Client: How does the starting minibinder sit on its target, a MarR-type helix-turn-helix protein from Pseudomonadota?

Target: MRPDSLGFLLGDVSRLLRRAFQHSMEGSPLTLAQARALVHIARHEGVRQVDLAETLEVQPITLARLIDQLAVSGVVERRPDANDRRAYRVFLTPAAAPHLAAIDEAGAAIRAIALQDVDPQQAEILHLALSKMRDNLGSR

Starting design: MLSEEERRKVDEAGEKFAEWLERQPEEKKKTPRGREQLRRFARAGLKVSERPEVRAKYEAILREL

Structure prediction before any mutation:
């Protein structure tokens, strides 16, 4: 087995990126778990809480705790689902803006390091290829 | 696009974030890594803030780092 297989490399790079992001967020107002949740809420604003837990691959109780913490901080809010009163949909508040900007800045810095000596055309091709792989695997 | 009320709330949040940033421990400012992290946070706040007095807070923070 070659250590450089596509799947092996993707796993390694993903792990290293998460570690770098965790380090960059040390001392920030949000934990890594809270930051990950916030990013997903931003991309799927109004999503049902239960569906968000599935997307993040965490237990519903774990996500509920993260959302509680973000809500106490005033960064997100829950709203009852108009079509199912036992369900909640999760929304950003304006207080989320500086936190999301900070997460974006950390991500951009990490991407710059990760793509050092990768020319811009290679980086663009990589982005397109990974996007297509995600679509192919997600439609199954 | 933000409403006028939402934009005002973003600037209020940005001001609170700047105040939090001003209170960060002195030990974090002693290392190049700590200073760069604080610079990234200040740039993030500057990116979302439109009120001049709030922007001035972030600019002052960056000058000291």
């Amino acid at each position: 087995m070659r250590p450089d297989s596509l799947g092996f490399l993707l796993g390694d790079v993903s792990r290293l990126l998460r570690r770098a992001f965790q380090h960059s967020m040390e001392g920030s107002p949000l934990t890594l778990a809270q930051a990950r949740a916030l990013v997903h809420i931003a991309r799927h604003e109004g999503v049902r809480q239960v569906d968000l837990a599935e997307t993040l691959e965490v237990q519903p109780i774990t996500l509920a705790r993260l959302i509680d913490q973000l809500a106490v901080s005033g960064v997100v809010e829950r709203r009852p689902d108009a079509n199912d009163r036992r369900a909640y949909r999760v929304f950003l508040t304006p207080a989320a803006a500086p936190h999301l900007a900070a997460i974006d800045e950390a991500g951009a810095a990490i991407r710059a390091i990760a793509l050092q000596d990768v020319d811009p055309q290679q980086a663009e091709i990589l982005h397109l290829a990974l996007s297509k792989m995600r679509d192919n695997l997600g439609s199954r | 696009m933000l409403s006028e009320e939402e934009r005002r709330k973003v600037d209020e949040a940005g001001e609170k974030f700047a105040e939090w940033l001003e209170r960060q421990p002195e030990e974090k400012k002693k290392t190049p890594r700590g200073r760069e992290q604080l610079r990234r946070f200040a740039r993030a706040g500057l990116k979302v803030s439109e009120r001049p007095e709030v922007r001035a807070k972030y600019e002052a923070i960056l000058r000291e780092l």

Consultant: It has no reliably predicted position there. All structures here are computed, and the binding verdicts come from those models, not from measurement.

Client: The first step puts tyrosine in place of the binder's Trp20 and phenylalanine in place of its Gln37.

Consultant: That scores below the start, which remains the running best. Neither design docks convincingly, so contacts cannot say why.

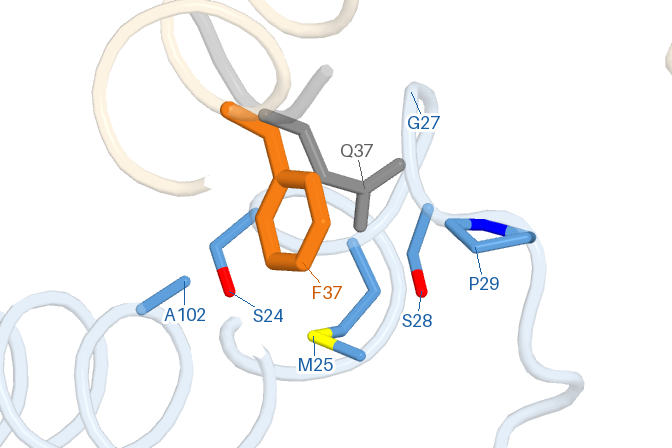
Phenylalanine in place of Gln37, old binder overlaid on the new pose, with target Ser24, Met25 and Pro29 (old side chain gray, new orange, target blue). Only one of the repeated predictions is pictured each time, with dashes for its possible hydrogen bonds; the text follows the consensus of the predictions, so the two can differ.

Client: What about tryptophan in place of Phe17 and methionine in place of Phe41?

Consultant: Predicted binding is far stronger, and both mutations carry forward. A defined pose emerges. Trp17, on the binder's first helix, lies against target Met25, Ser28, Pro29, Leu30, Pro98, His99 and Ala102, and hydrogen-bonds to His99. Met41, on the third helix, also meets Ala102. Tryptophan's broad ring and NH donor plausibly suit this largely nonpolar patch, though either mutation could contribute.

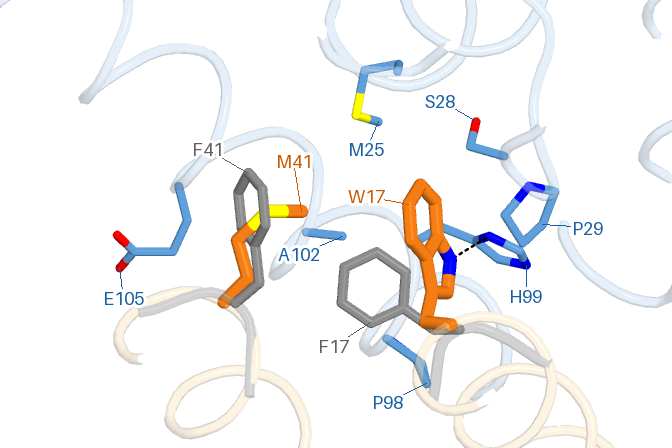
Tryptophan in place of Phe17 and methionine in place of Phe41, old binder overlaid on the new pose, with target Met25, His99 and Ala102.

Client: Tyrosine in place of Lys9, with methionine in place of Ala13?

Consultant: The predicted effect is strongly negative. Lys9 only grazes the target around Ser73, but Ala13 nestles against target Pro98 and His99. The pose becomes uncertain, perhaps because that spot fits little beyond a methyl group.

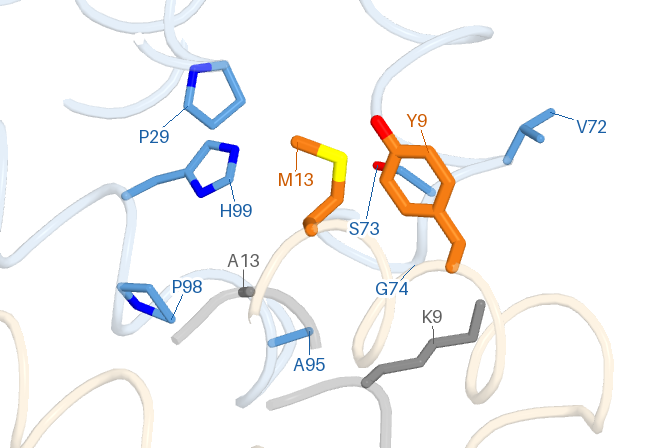
Tyrosine in place of Lys9 and methionine in place of Ala13, with target Ser73, Pro98 and His99.

Client: And valine in place of Ala13, with lysine in place of Gln24?

Consultant: This scores far below the running best and lacks a dependable pose. The binder's Gln24, in a loop, has no consistent target contact, so branched valine is the likelier culprit.

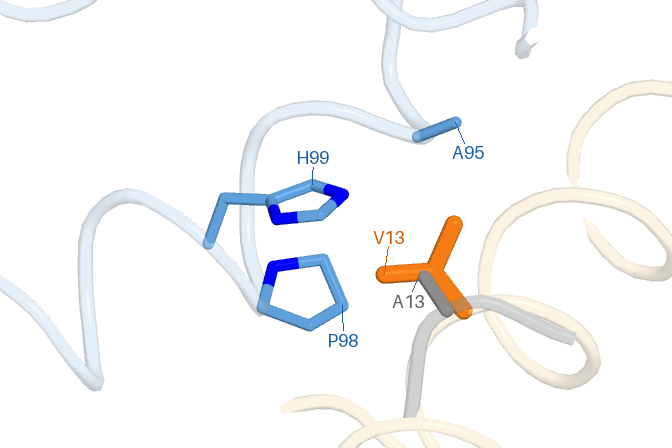
Valine in place of Ala13, with target Ala95, Pro98 and His99.

Client: Suppose we put leucine in place of Val10 and glycine in place of Ala13.

Consultant: Expect a much weaker binder, with no clear placement. Val10 rests on target Pro94 and Pro98, where leucine may fit poorly. Glycine removes Ala13's methyl and can loosen a helix.

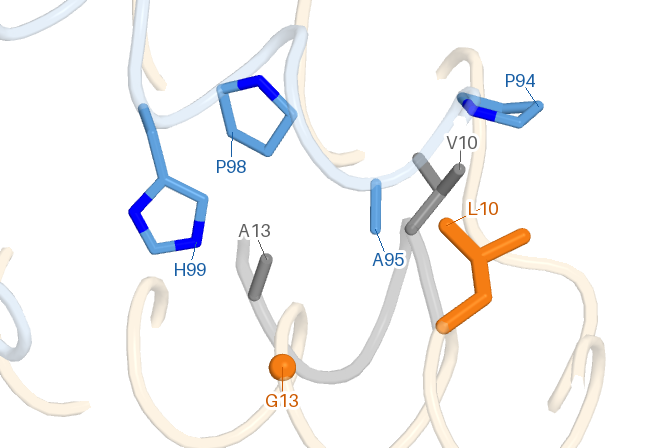
Leucine in place of Val10 and glycine in place of Ala13, with target Pro94, Pro98 and His99.

Client: Isoleucine in place of Val10, and serine in place of Trp20?

Consultant: Together they are predicted to destabilize the complex severely. In the running best, Trp20 covers target Ser24, Met25 and the Gly27 to Pro29 loop, and hydrogen-bonds to Glu26's backbone. Serine cannot span that surface, which may explain the lost pose.

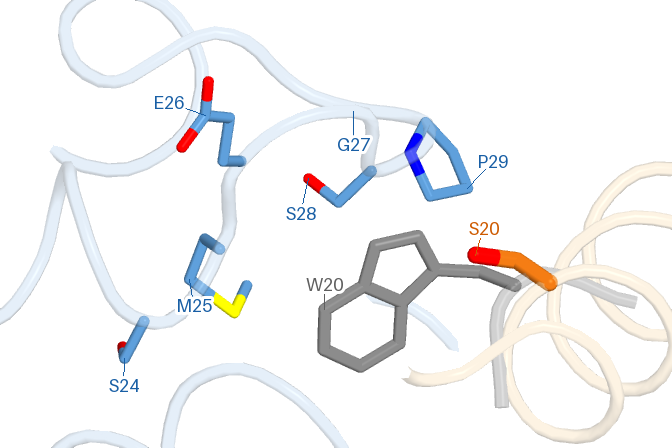
Serine in place of Trp20, overlaid on the earlier pose, with target Ser24 through Pro29.

Client: How about phenylalanine in place of Arg33 and glutamine in place of Ala44?

Consultant: That scores below the running best. Phe33 settles against target Ile113, which arginine only brushes, and Gln44 keeps alanine's contact with Ala101 while reaching Glu105. The binder's Gln37 gains a hydrogen bond to target Ser24, while Trp17 loses Leu30 and Pro98. This mixed exchange leaves the drop unexplained.

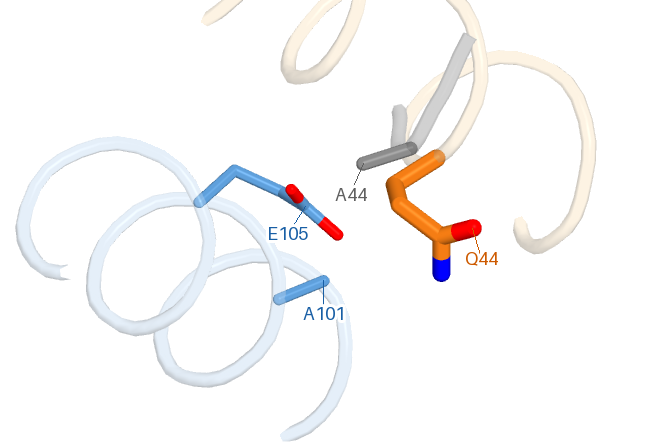
Glutamine in place of Ala44, with target Ala101 and Glu105.

Client: Leucine in place of Val10, now with arginine in place of Trp20?

Consultant: Predicted binding is far weaker, and docking becomes unreliable. Flexible, charged arginine probably replaces a broad ring poorly over the target loop, though leucine also alters the proline contact.

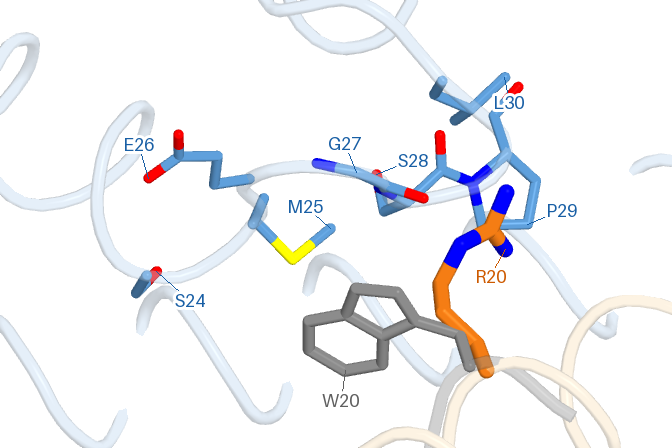
Arginine in place of Trp20, overlaid on the earlier pose, with target Ser24 through Leu30.

Client: What follows from leucine in place of Lys16 and histidine in place of Gln37?

Consultant: A large negative predicted effect. Lys16 leans on target Pro29, and Gln37 on Ala109. Their long, flexible side chains may fit better than the replacements, but the variant offers no trustworthy pose to check.

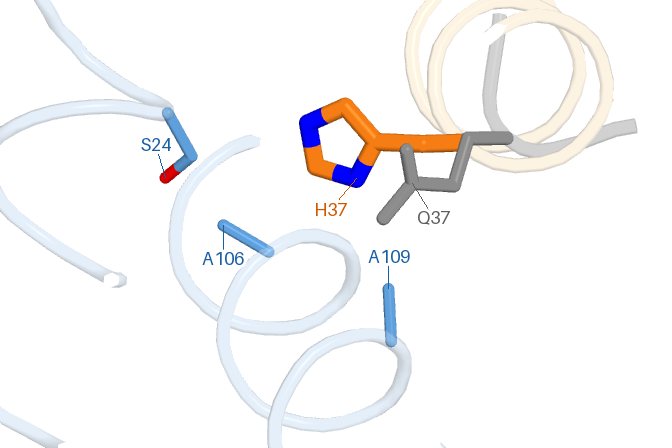
Histidine in place of Gln37, with target Ser24, Ala106 and Ala109.

Client: Take aspartate in place of Glu6 and phenylalanine in place of Trp17.

Consultant: It is expected to be a much weaker binder. Phe17 keeps target Pro98, His99 and Ala102 but gives up the hydrogen bond, Met25 and the loop. Glu6 lies on target Pro94, whereas Asp6 nears Glu77, a like charge. The binder shifts, making some new contacts but drawing Val10 and Ala13 off Pro98. Both the smaller ring and repulsion could matter.

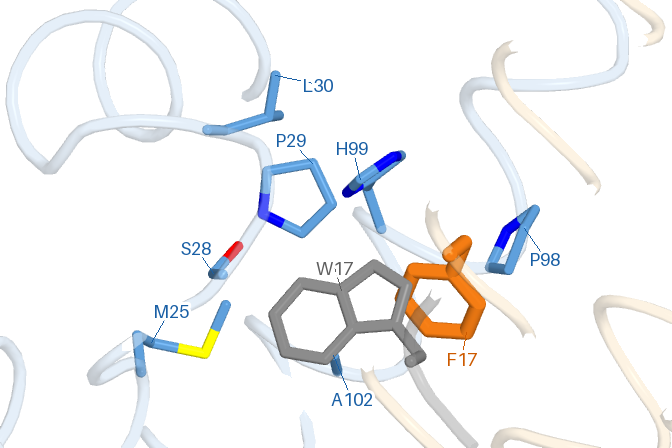
Phenylalanine in place of Trp17, with target Met25, Pro29, His99 and Ala102.

Client: Tryptophan in place of Lys9, plus tyrosine in place of Val48?

Consultant: The pair scores far below the running best. Val48, on the third helix, normally touches target Pro98. Neither new ring finds a lasting contact, the binder moves, and Val10 also leaves Pro98, suggesting that bulk disrupts the fit.

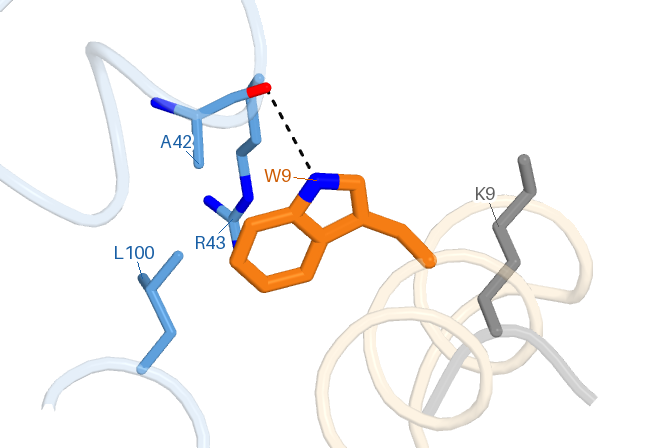
Tryptophan in place of Lys9, old binder overlaid on the new pose, with target Ala42, Arg43 and Leu100.

Client: And leucine in place of Trp17, with tyrosine in place of Trp20?

Consultant: That is predicted to destabilize the complex greatly, leaving its arrangement uncertain. Leucine lacks Trp17's breadth and its donor for His99, a plausible cause, but tyrosine's share is unknown.

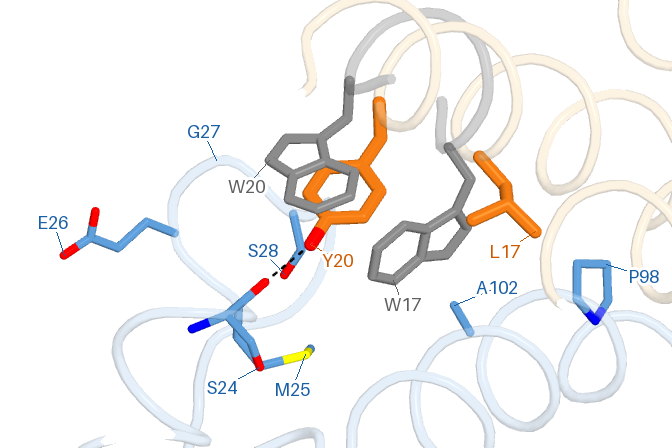
Leucine in place of Trp17 and tyrosine in place of Trp20, with target Met25, Gly27, Pro98 and Ala102.

Client: Histidine in place of Met41 and leucine in place of Ala44?

Consultant: Predicted binding is much weaker, without a settled pose. The original residues face target Ala102 and Ala101 respectively. Small side chains let helices approach closely, so a rigid polar ring or a bulky leucine may intrude.

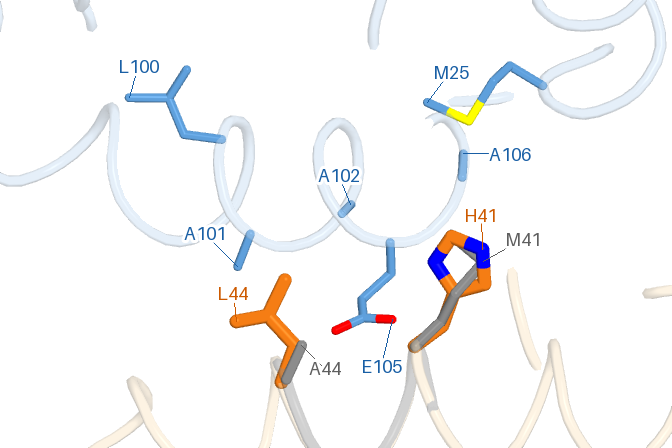
Histidine in place of Met41 and leucine in place of Ala44, overlaid on the earlier pose, with target Ala101, Ala102 and Glu105.

Client: What of asparagine in place of Val10 and serine in place of Ala44?

Consultant: The predicted effect is sharply negative, and no firm pose survives. Both mutations put polar groups at nonpolar contacts, with target Pro94, Pro98 and Ala101, probably shedding water without gaining hydrogen bonds.

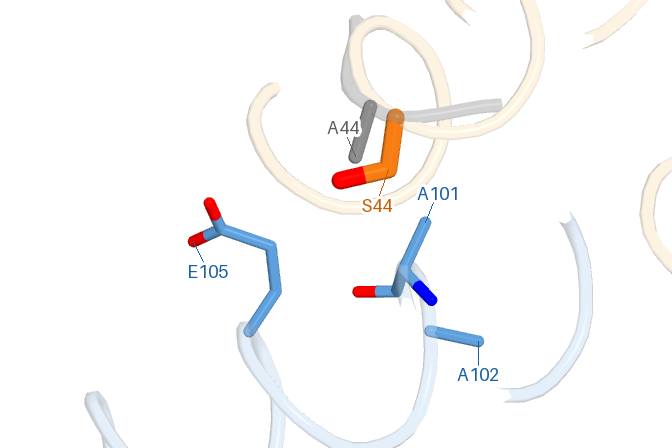
Serine in place of Ala44, overlaid on the earlier pose, with target Ala101, Ala102 and Glu105.

Client: Methionine in place of Lys28, with tyrosine in place of Arg40?

Consultant: This scores far below the running best and docks ambiguously. Lys28, on the second helix, just skims target Ser24, as Arg40 does Glu105. Such light contacts explain little, though both mutations remove positive charge.

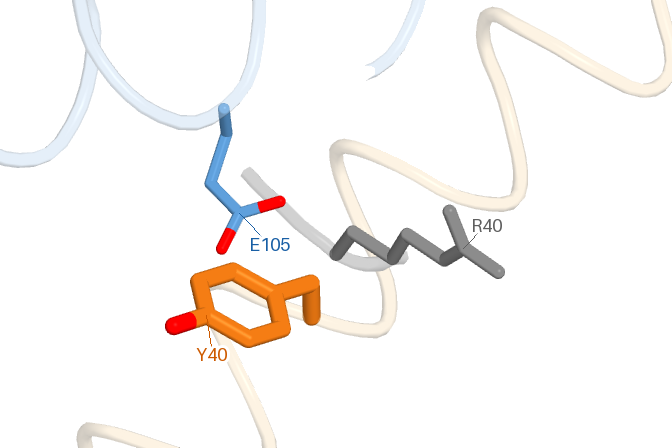
Tyrosine in place of Arg40, overlaid on the earlier pose, with target Glu105.

Client: Serine in place of Arg40, and asparagine in place of Val48?

Consultant: It is expected to be a far weaker binder, with its placement in doubt. Serine cannot offset target Glu105's charge, and asparagine is a polar substitute against Pro98. Either could be responsible.

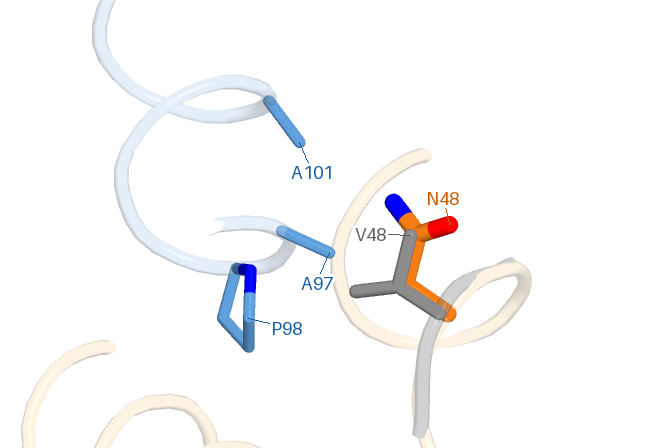
Asparagine in place of Val48, overlaid on the earlier pose, with target Ala97, Pro98 and Ala101.

Client: Phenylalanine in place of Trp20, with histidine in place of Arg33?

Consultant: Predicted binding is stronger, making this the running best. Phe20 still covers target Met25 and Gly27 to Pro29, though it loses Ser24 and the Glu26 hydrogen bond. His33 rests against Ile113. The binder's Gln37 now hydrogen-bonds to target Ser24 and Ala106's backbone, while Trp17 releases Leu30 and Pro98. The smaller ring may let the helices seat better, but neither mutation can take sole credit.

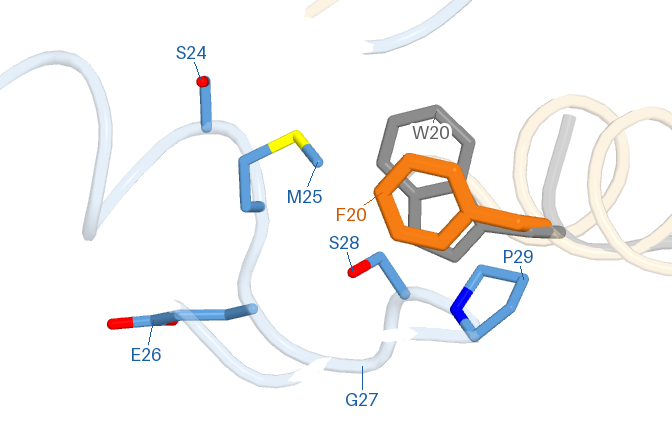
Phenylalanine in place of Trp20, with target Ser24 through Pro29.

Client: Which design is best overall?

Consultant: That one, with Trp17, Phe20, His33 and Met41. It scores far above the start and has a confidently modelled interface.

Final design: MLSEEERRKVDEAGEKWAEFLERQPEEKKKTPHGREQLRRMARAGLKVSERPEVRAKYEAILREL

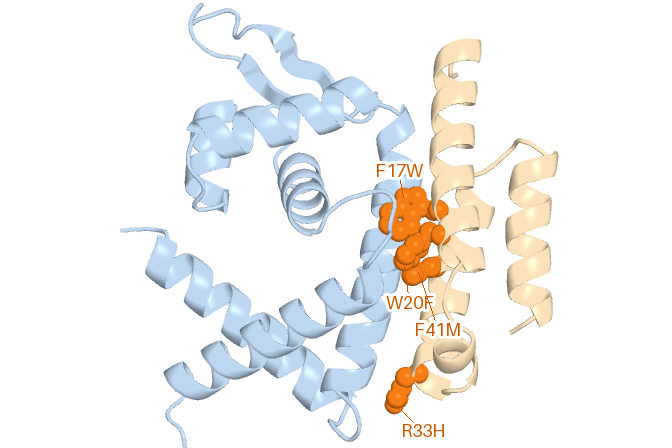
The final complex, target pale blue and binder pale orange, with side chains that differ from the start as orange spheres.

Client: So what does this target want from a binder?

Consultant: The predictions favor two helices covering a largely nonpolar surface. On the binder's first helix, they favor tryptophan at 17, bridging target Met25, Pro29 and Ala102 and hydrogen-bonding to His99, and phenylalanine at 20 over the loop. Compact Val10, Ala13 and Val48 surround target Pro98.

On the third helix, they favor Met41 and small Ala44 against the target's alanines, with polar partners nearby: His33 on Ile113, Gln37 hydrogen-bonding, and Arg40 forming a salt bridge with Glu105.

They disfavor resizing the compact residues or making them polar, shrinking Trp17, losing the ring at 20 or the charge at 40, and bringing an acid close to target Glu77. Since every step pairs mutations, each individual preference remains an inference.